# Minibinder variants against the major capsid protein

The target was the major capsid protein.

Target sequence: MARIDAQLLLSENQAVTGASANSNVIDLGSTGGFMHPLYFDVKLTTPMTSGKITKVKVQSAATEGFDSPADEVEVSVPDSLIQTRACTVAQFFSPIKYGNRYIRLVYTASEAVGGKVFAYMTDGIQVTL

Starting binder sequence: QSERERRLLEKMRMFRETRRWLDRRERRIQELAGLLAPDEYRALMENIAENREQLQKWWEESQ

Here is the predicted structure of the unmutated complex.
Amino acid sequence: MARIDAQLLLSENQAVTGASANSNVIDLGSTGGFMHPLYFDVKLTTPMTSGKITKVKVQSAATEGFDSPADEVEVSVPDSLIQTRACTVAQFFSPIKYGNRYIRLVYTASEAVGGKVFAYMTDGIQVTL
Amino acid sequence: QSERERRLLEKMRMFRETRRWLDRRERRIQELAGLLAPDEYRALMENIAENREQLQKWWEESQ
Repeated sequence: MARIDAQLLLSENQAVTGASANSNVIDLGSTGGFMHPLYFDVKLTTPMTSGKITKVKVQSAATEGFDSPADEVEVSVPDSLIQTRACTVAQFFSPIKYGNRYIRLVYTASEAVGGKVFAYMTDGIQVTL
Repeated sequence: QSERERRLLEKMRMFRETRRWLDRRERRIQELAGLLAPDEYRALMENIAENREQLQKWWEESQ
């Protein structure tokens, strides 16, 4: 059973204003790869006043400062999703293709105003909405 | 060769596990369709479809 704790939390009530925002960094540890794919759940918990999240990307890096980040996966958020109310923005998986230790999410937005995101990583054992 | 075989077997396992996760996710979304706004249902189903494409691409790229 996946439980949400601070070590798996990428965004906690994080504002996504303007064109982009980066989540917290998660340290995957000293190993170069996982035995399992990583699964992500991204929710808009405070609705947008205007604009939308249009894309969510998983980035990884060898260093916590993300000096040379690698793009692991990118998912599009459909234009049909209404983001002036709370909703699930995306639920997706990522391999960690480059064996990097640190990961984060990058939210791309269309000049978003007002929205706040809750996002977490799981090992995929539990299926939730 | 032995390491190459081990990596392939591990990748096959990850592929199957991820496919099962997507199948369960899709089934759950369909079961809860009556509780979702139409736009949210559509977005989640499109997200599943995109994830299936990314899984296939991932499988093919590391051949």

All structures and binding outcomes here were predicted by computer, and none was measured.

## 1. N47→L

Against the target, N47→L made for an essentially unchanged binder in the prediction. N47, in the binder's second helix, had hydrogen-bonded to the backbone of target Q91. Leucine gave up that bond and lay against target V75, P78 and A90, so nonpolar packing may have offset the loss. The starting design remained the template, the best design so far.

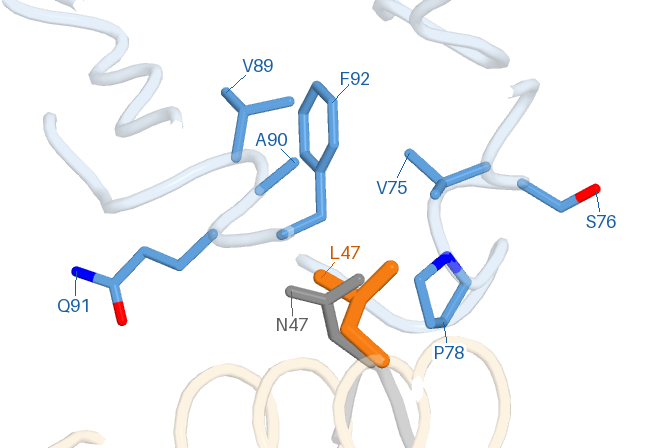
N47→L near target V75, P78, A90 and Q91, with the old side chain gray, the new one orange and target residues blue. Only one of the repeated predictions is pictured each time, with dashes for its possible hydrogen bonds; the discussion ignores those that don't recur across predictions.

## 2. A43→D

A43→D, when placed in the template, shifted predicted binding very unfavorably. The small second-helix alanine had nestled against target P78 and L81, and the variant yielded no reliable complex. A larger, charged group probably fitted poorly against these nonpolar side chains. Alanine was kept.

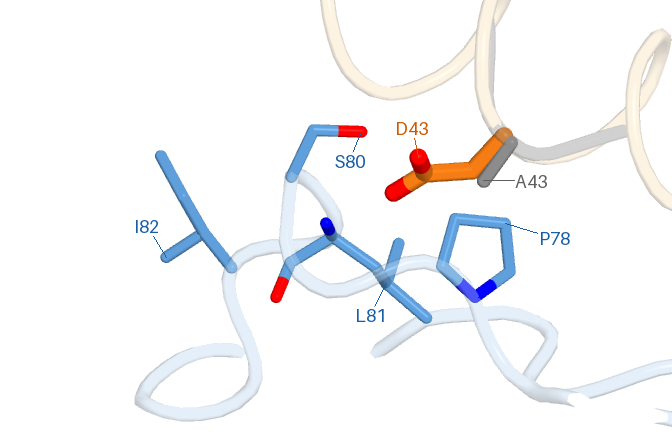
A43→D laid onto the template's pose, near target P78, S80, L81 and I82.

## 3. E50→R

The computed effect of E50→R was neutral for binding. In the second helix, E50 had rested on target V75 and S76 and hydrogen-bonded to the S76 backbone, whereas arginine made no lasting contact. Binder N51 gained a bond to the target Q91 backbone while binder Q54 lost one to target E74, so shifts elsewhere may have compensated. The template was unchanged.

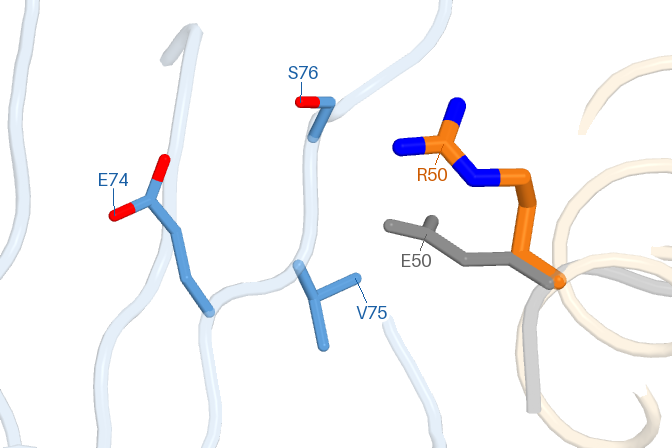
E50→R beside target E74, V75 and S76.

## 4. D39→W and A43→M

Predicted binding by the D39→W, A43→M variant trailed far behind that of the template, and its placement on the target was uncertain. D39, early in the second helix, had formed a salt bridge with target R85, touched target I82 and hydrogen-bonded to its backbone. Tryptophan could not form that salt bridge, and methionine may have crowded target P78 and L81. Their effects could not be separated, and both were dropped.

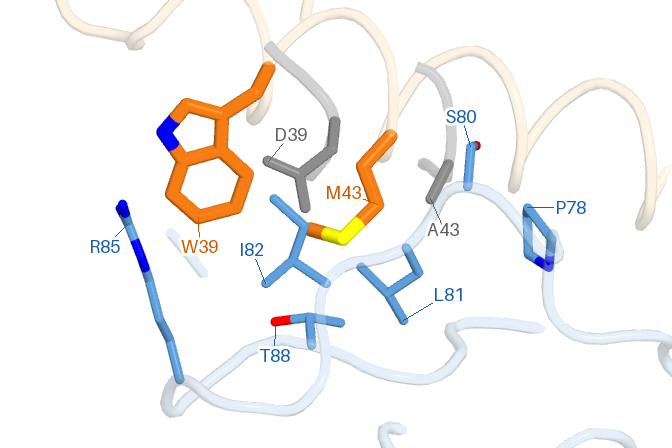
D39→W and A43→M near target P78, L81, I82 and R85.

## 5. W21→F and E40→Y

Together, W21→F and E40→Y made for a much worse predicted binder, without a dependable bound structure. First-helix W21 had lain against target Y39, F92 and G124, a surface that a smaller ring might cover less well. Second-helix E40 had touched target L81 and C87 and bonded to the T88 backbone, where tyrosine may have been too bulky. Either could have been responsible, and neither was kept.

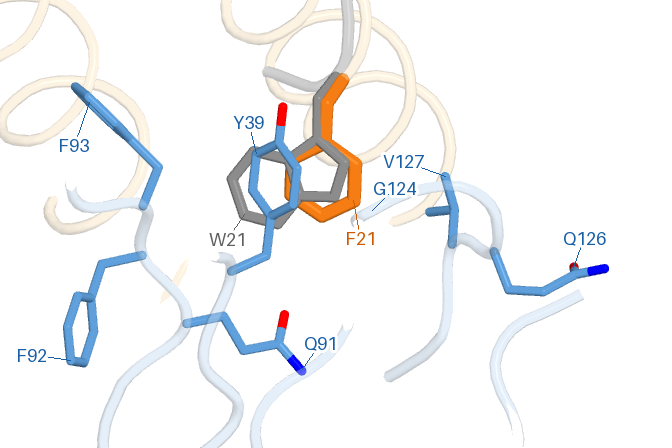
W21→F laid onto the template's pose, near target Y39, F92 and G124.

## 6. R13→M and E40→W

Placed in the template, R13→M and E40→W shifted computed binding sharply for the worse. No credible complex emerged. Methionine removed the first-helix group that had hydrogen-bonded to the target M35 backbone, while tryptophan put a large ring where E40 had met target L81, C87 and T88. This again cast suspicion on aromatics at binder position 40, without isolating their effect. The pair was discarded.

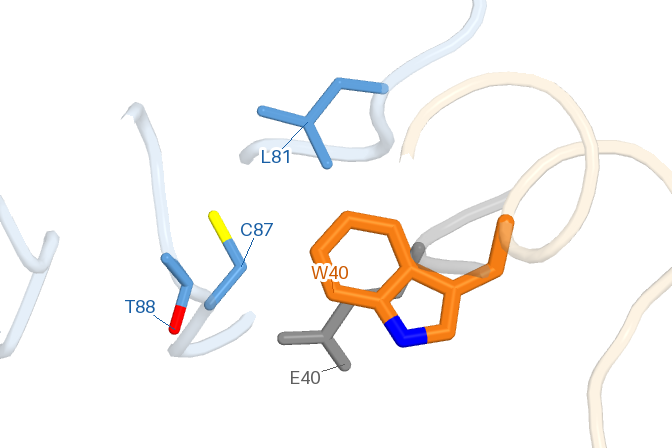
E40→W beside target L81, C87 and T88.

## 7. A43→L and N51→D

The predicted effect of A43→L with N51→D was strongly unfavorable for binding, and the binder could not be placed with confidence. Second-helix N51 had rested on target F92 and F93 and bonded to the F93 backbone. Aspartate lacks the amide's hydrogen-bond donor and would bring a charge beside those rings. Leucine might also have overfilled the space by target P78 and L81. Neither replacement was retained.

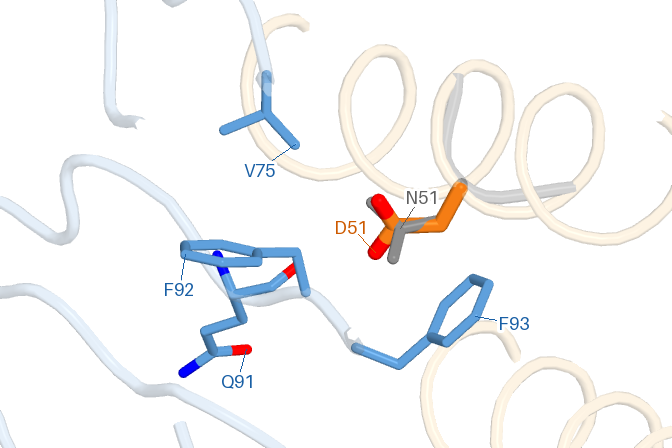
N51→D laid onto the template's pose, near target Q91, F92 and F93.

## 8. Q54→N

Modelled binding by the Q54→N variant far surpassed that of the template. Like glutamine, the shorter second-helix asparagine touched target V73 and F93 and hydrogen-bonded to the E74 backbone. Binder N51 gained a bond to the target Q91 backbone, while binder E40 lost its hold on target L81, C87 and T88. The shorter amide may have seated the helix better along the target's strands, though the contacts alone did not explain so large a gain. This variant became the template.

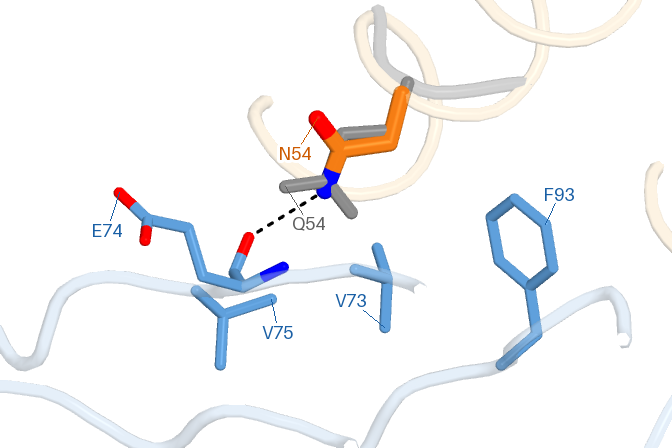
Q54→N beside target V73, E74, V75 and F93.

## 9. E50→S

Against the target, E50→S made for a worse predicted binder. Serine only grazed target V75 and lost the glutamate's packing and backbone bond at target S76. The bonds from binder R13 to target M35 and binder N54 to target E74 also disappeared. Arginine had been tolerated here without steady contacts, albeit in the earlier template, so serine's shortness or weaker helix preference may have mattered more than the S76 bond. E50 stayed.

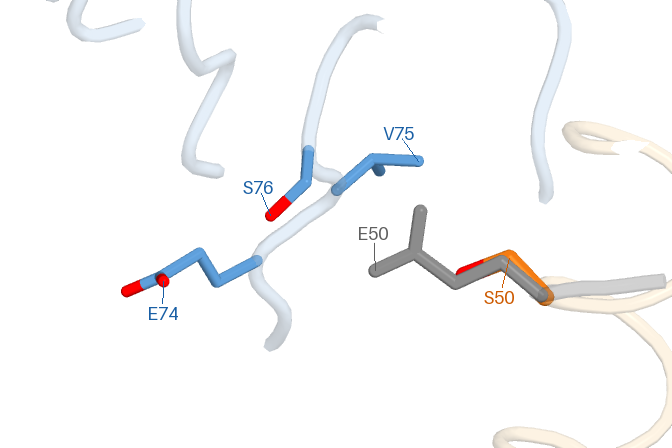
E50→S beside target E74, V75 and S76.

## 10. T18→V and R25→L

T18→V and R25→L, when placed in the template, favorably shifted predicted binding. Both lay in the first helix. Valine kept the threonine's contact with target F93 and added P37. Leucine gave up the arginine's hydrogen bond to target Q91 but still leaned on that residue and reached V127. Binder E40 also regained target L81. Nonpolar side chains plausibly suited this largely hydrophobic surface, although neither replacement was tested alone. Both were carried into the new template.

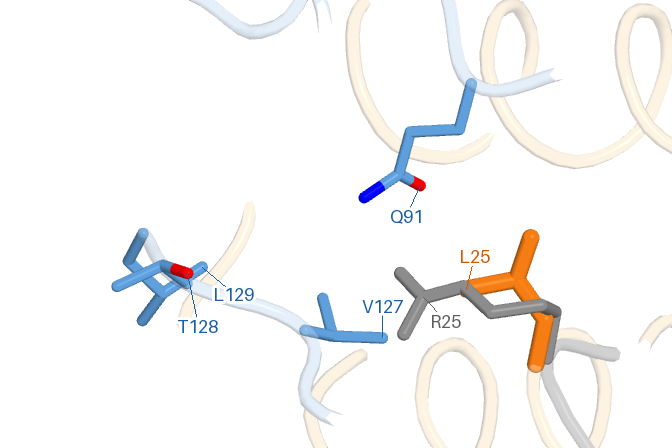
R25→L near target Q91, V127 and L129.

## 11. L35→E

The computed effect of L35→E was neutral for binding. L35, at the end of the binder's first helix, had no persistent target contact, and glutamate merely brushed target L129. The position seemed peripheral enough to accept a negative charge. The template stood.

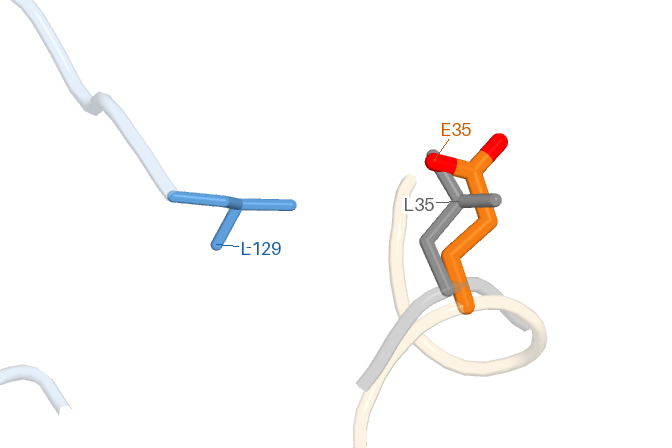
L35→E near target L129.

## 12. M14→T

Predicted binding by the M14→T variant resembled that of the template. First-helix M14 had touched target F34 and P37, while the shorter threonine reached only P37. Binder E40 also slipped off target L81. Neither lost contact appeared essential, and methionine was retained.

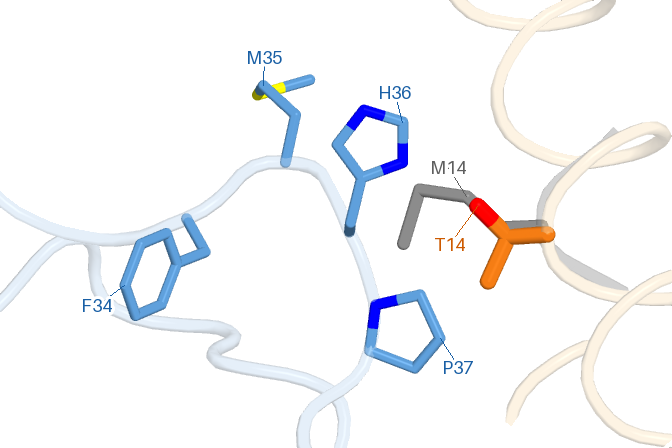
M14→T beside the target loop of F34, M35, H36 and P37.

## 13. E50→Q

E50→Q made for a binder of about the same predicted strength. Glutamine reproduced the packing on target V75 and S76 and the bond to the S76 backbone, suggesting that the negative charge was dispensable. Elsewhere, binder M14 picked up target H36 and binder E40 lost target L81. The replacement was not adopted.

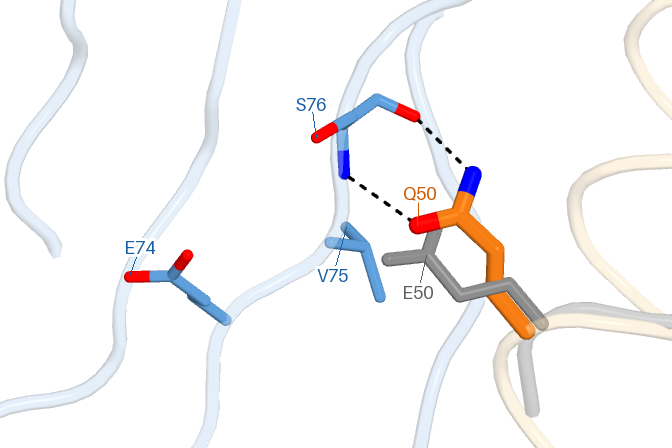
E50→Q beside target E74, V75 and S76.

## 14. E10→A

In the template, E10→A left modelled binding about where it was. The first-helix glutamate had made no steady contact. Alanine settled against target M35, while binder E40 again lost target L81. This small contact at the edge of the interface apparently added little, and E10 was kept.

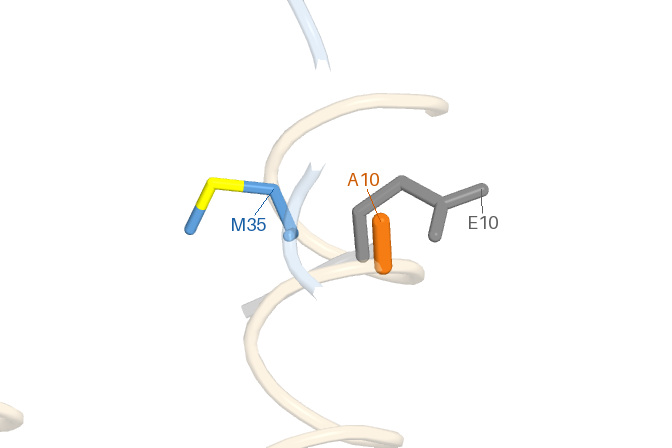
E10→A near target M35.

## 15. E10→A and W58→F

The predicted effect of E10→A with W58→F was neutral for binding. This time alanine did not stay on the target, suggesting that its contact with target M35 was marginal. Late in the second helix, phenylalanine preserved the tryptophan's packing on target P95 and added K97, while binder M14 gained target F93. A smaller ring seemed sufficient here, but the template was not replaced.

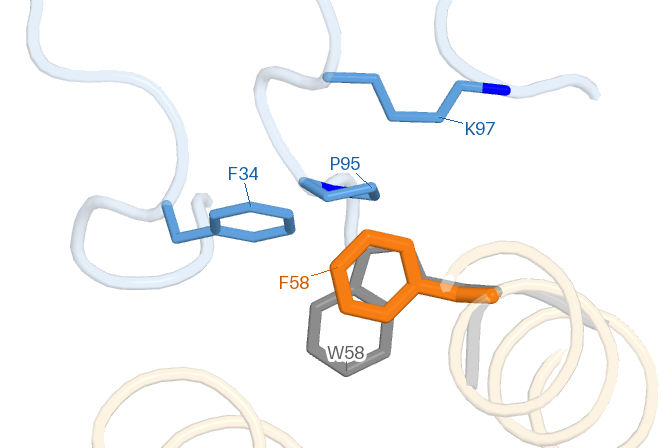
W58→F near target F34, P95 and K97.

## 16. L35→K and N47→E

Computed binding by the L35→K, N47→E variant fell far short of the template's, with no trustworthy bound arrangement. Binder L35 had been clear of the target, whereas binder N47 had bonded to the target Q91 backbone. Glutamate could not donate such a bond and would put a charge near target V75 and A90. That made it the likelier cause, although lysine at position 35 was never tested alone. Both were dropped.

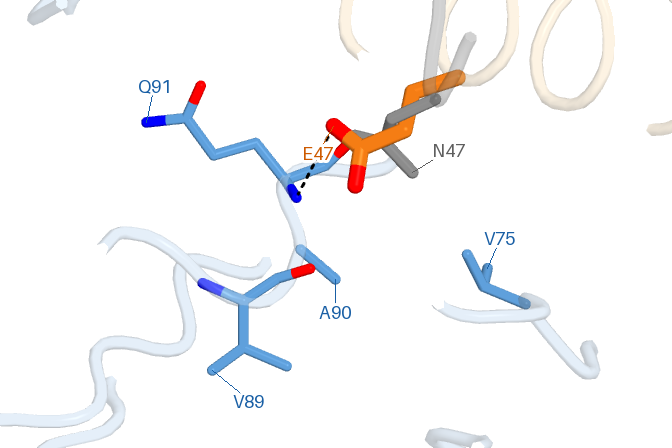
N47→E near target V75, V89, A90 and Q91.

## Final design

The best design overall came from variant 10 and carried T18→V, R25→L and Q54→N. It was predicted to bind far better than the starting design, with a confidently modelled interface.

Final binder sequence: QSERERRLLEKMRMFREVRRWLDRLERRIQELAGLLAPDEYRALMENIAENRENLQKWWEESQ

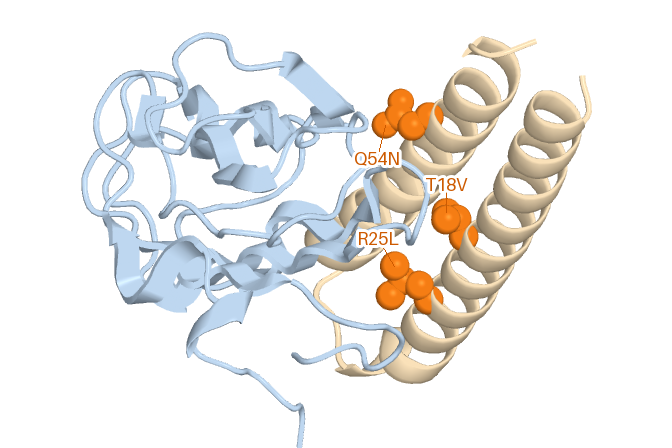
The final complex, with the target pale blue, the binder pale orange and the side chains that differ from the start as orange spheres.

## What the target wants from a binder

The predictions favored a largely nonpolar face on the binder's first helix. W21 covered target Y39, F92 and G124, V18 met target P37 and F93, and L25 met target Q91 and V127. The last two were beneficial as a pair.

On the second helix, the predictions favored neutral amides facing the target's strand backbone. Asparagine at binder position 54, bonded to target E74, gave the clearest gain, and N51 bonded to target Q91 and F93. Position 47 accepted asparagine or leucine. A small alanine suited position 43, against target P78 and L81, and D39 supplied a salt bridge to target R85. Position 50 tolerated the long side chains of glutamate, glutamine and, in the starting design, arginine. Positions 10, 14, 35 and 58 allowed some variation.

The predictions argued most directly against aspartate at binder position 43 and serine at 50. Bulky residues at 39, 40 or 43, acidic residues at 47 or 51, and W21→F also looked risky, but these were seen only in paired replacements, so their individual costs remained uncertain.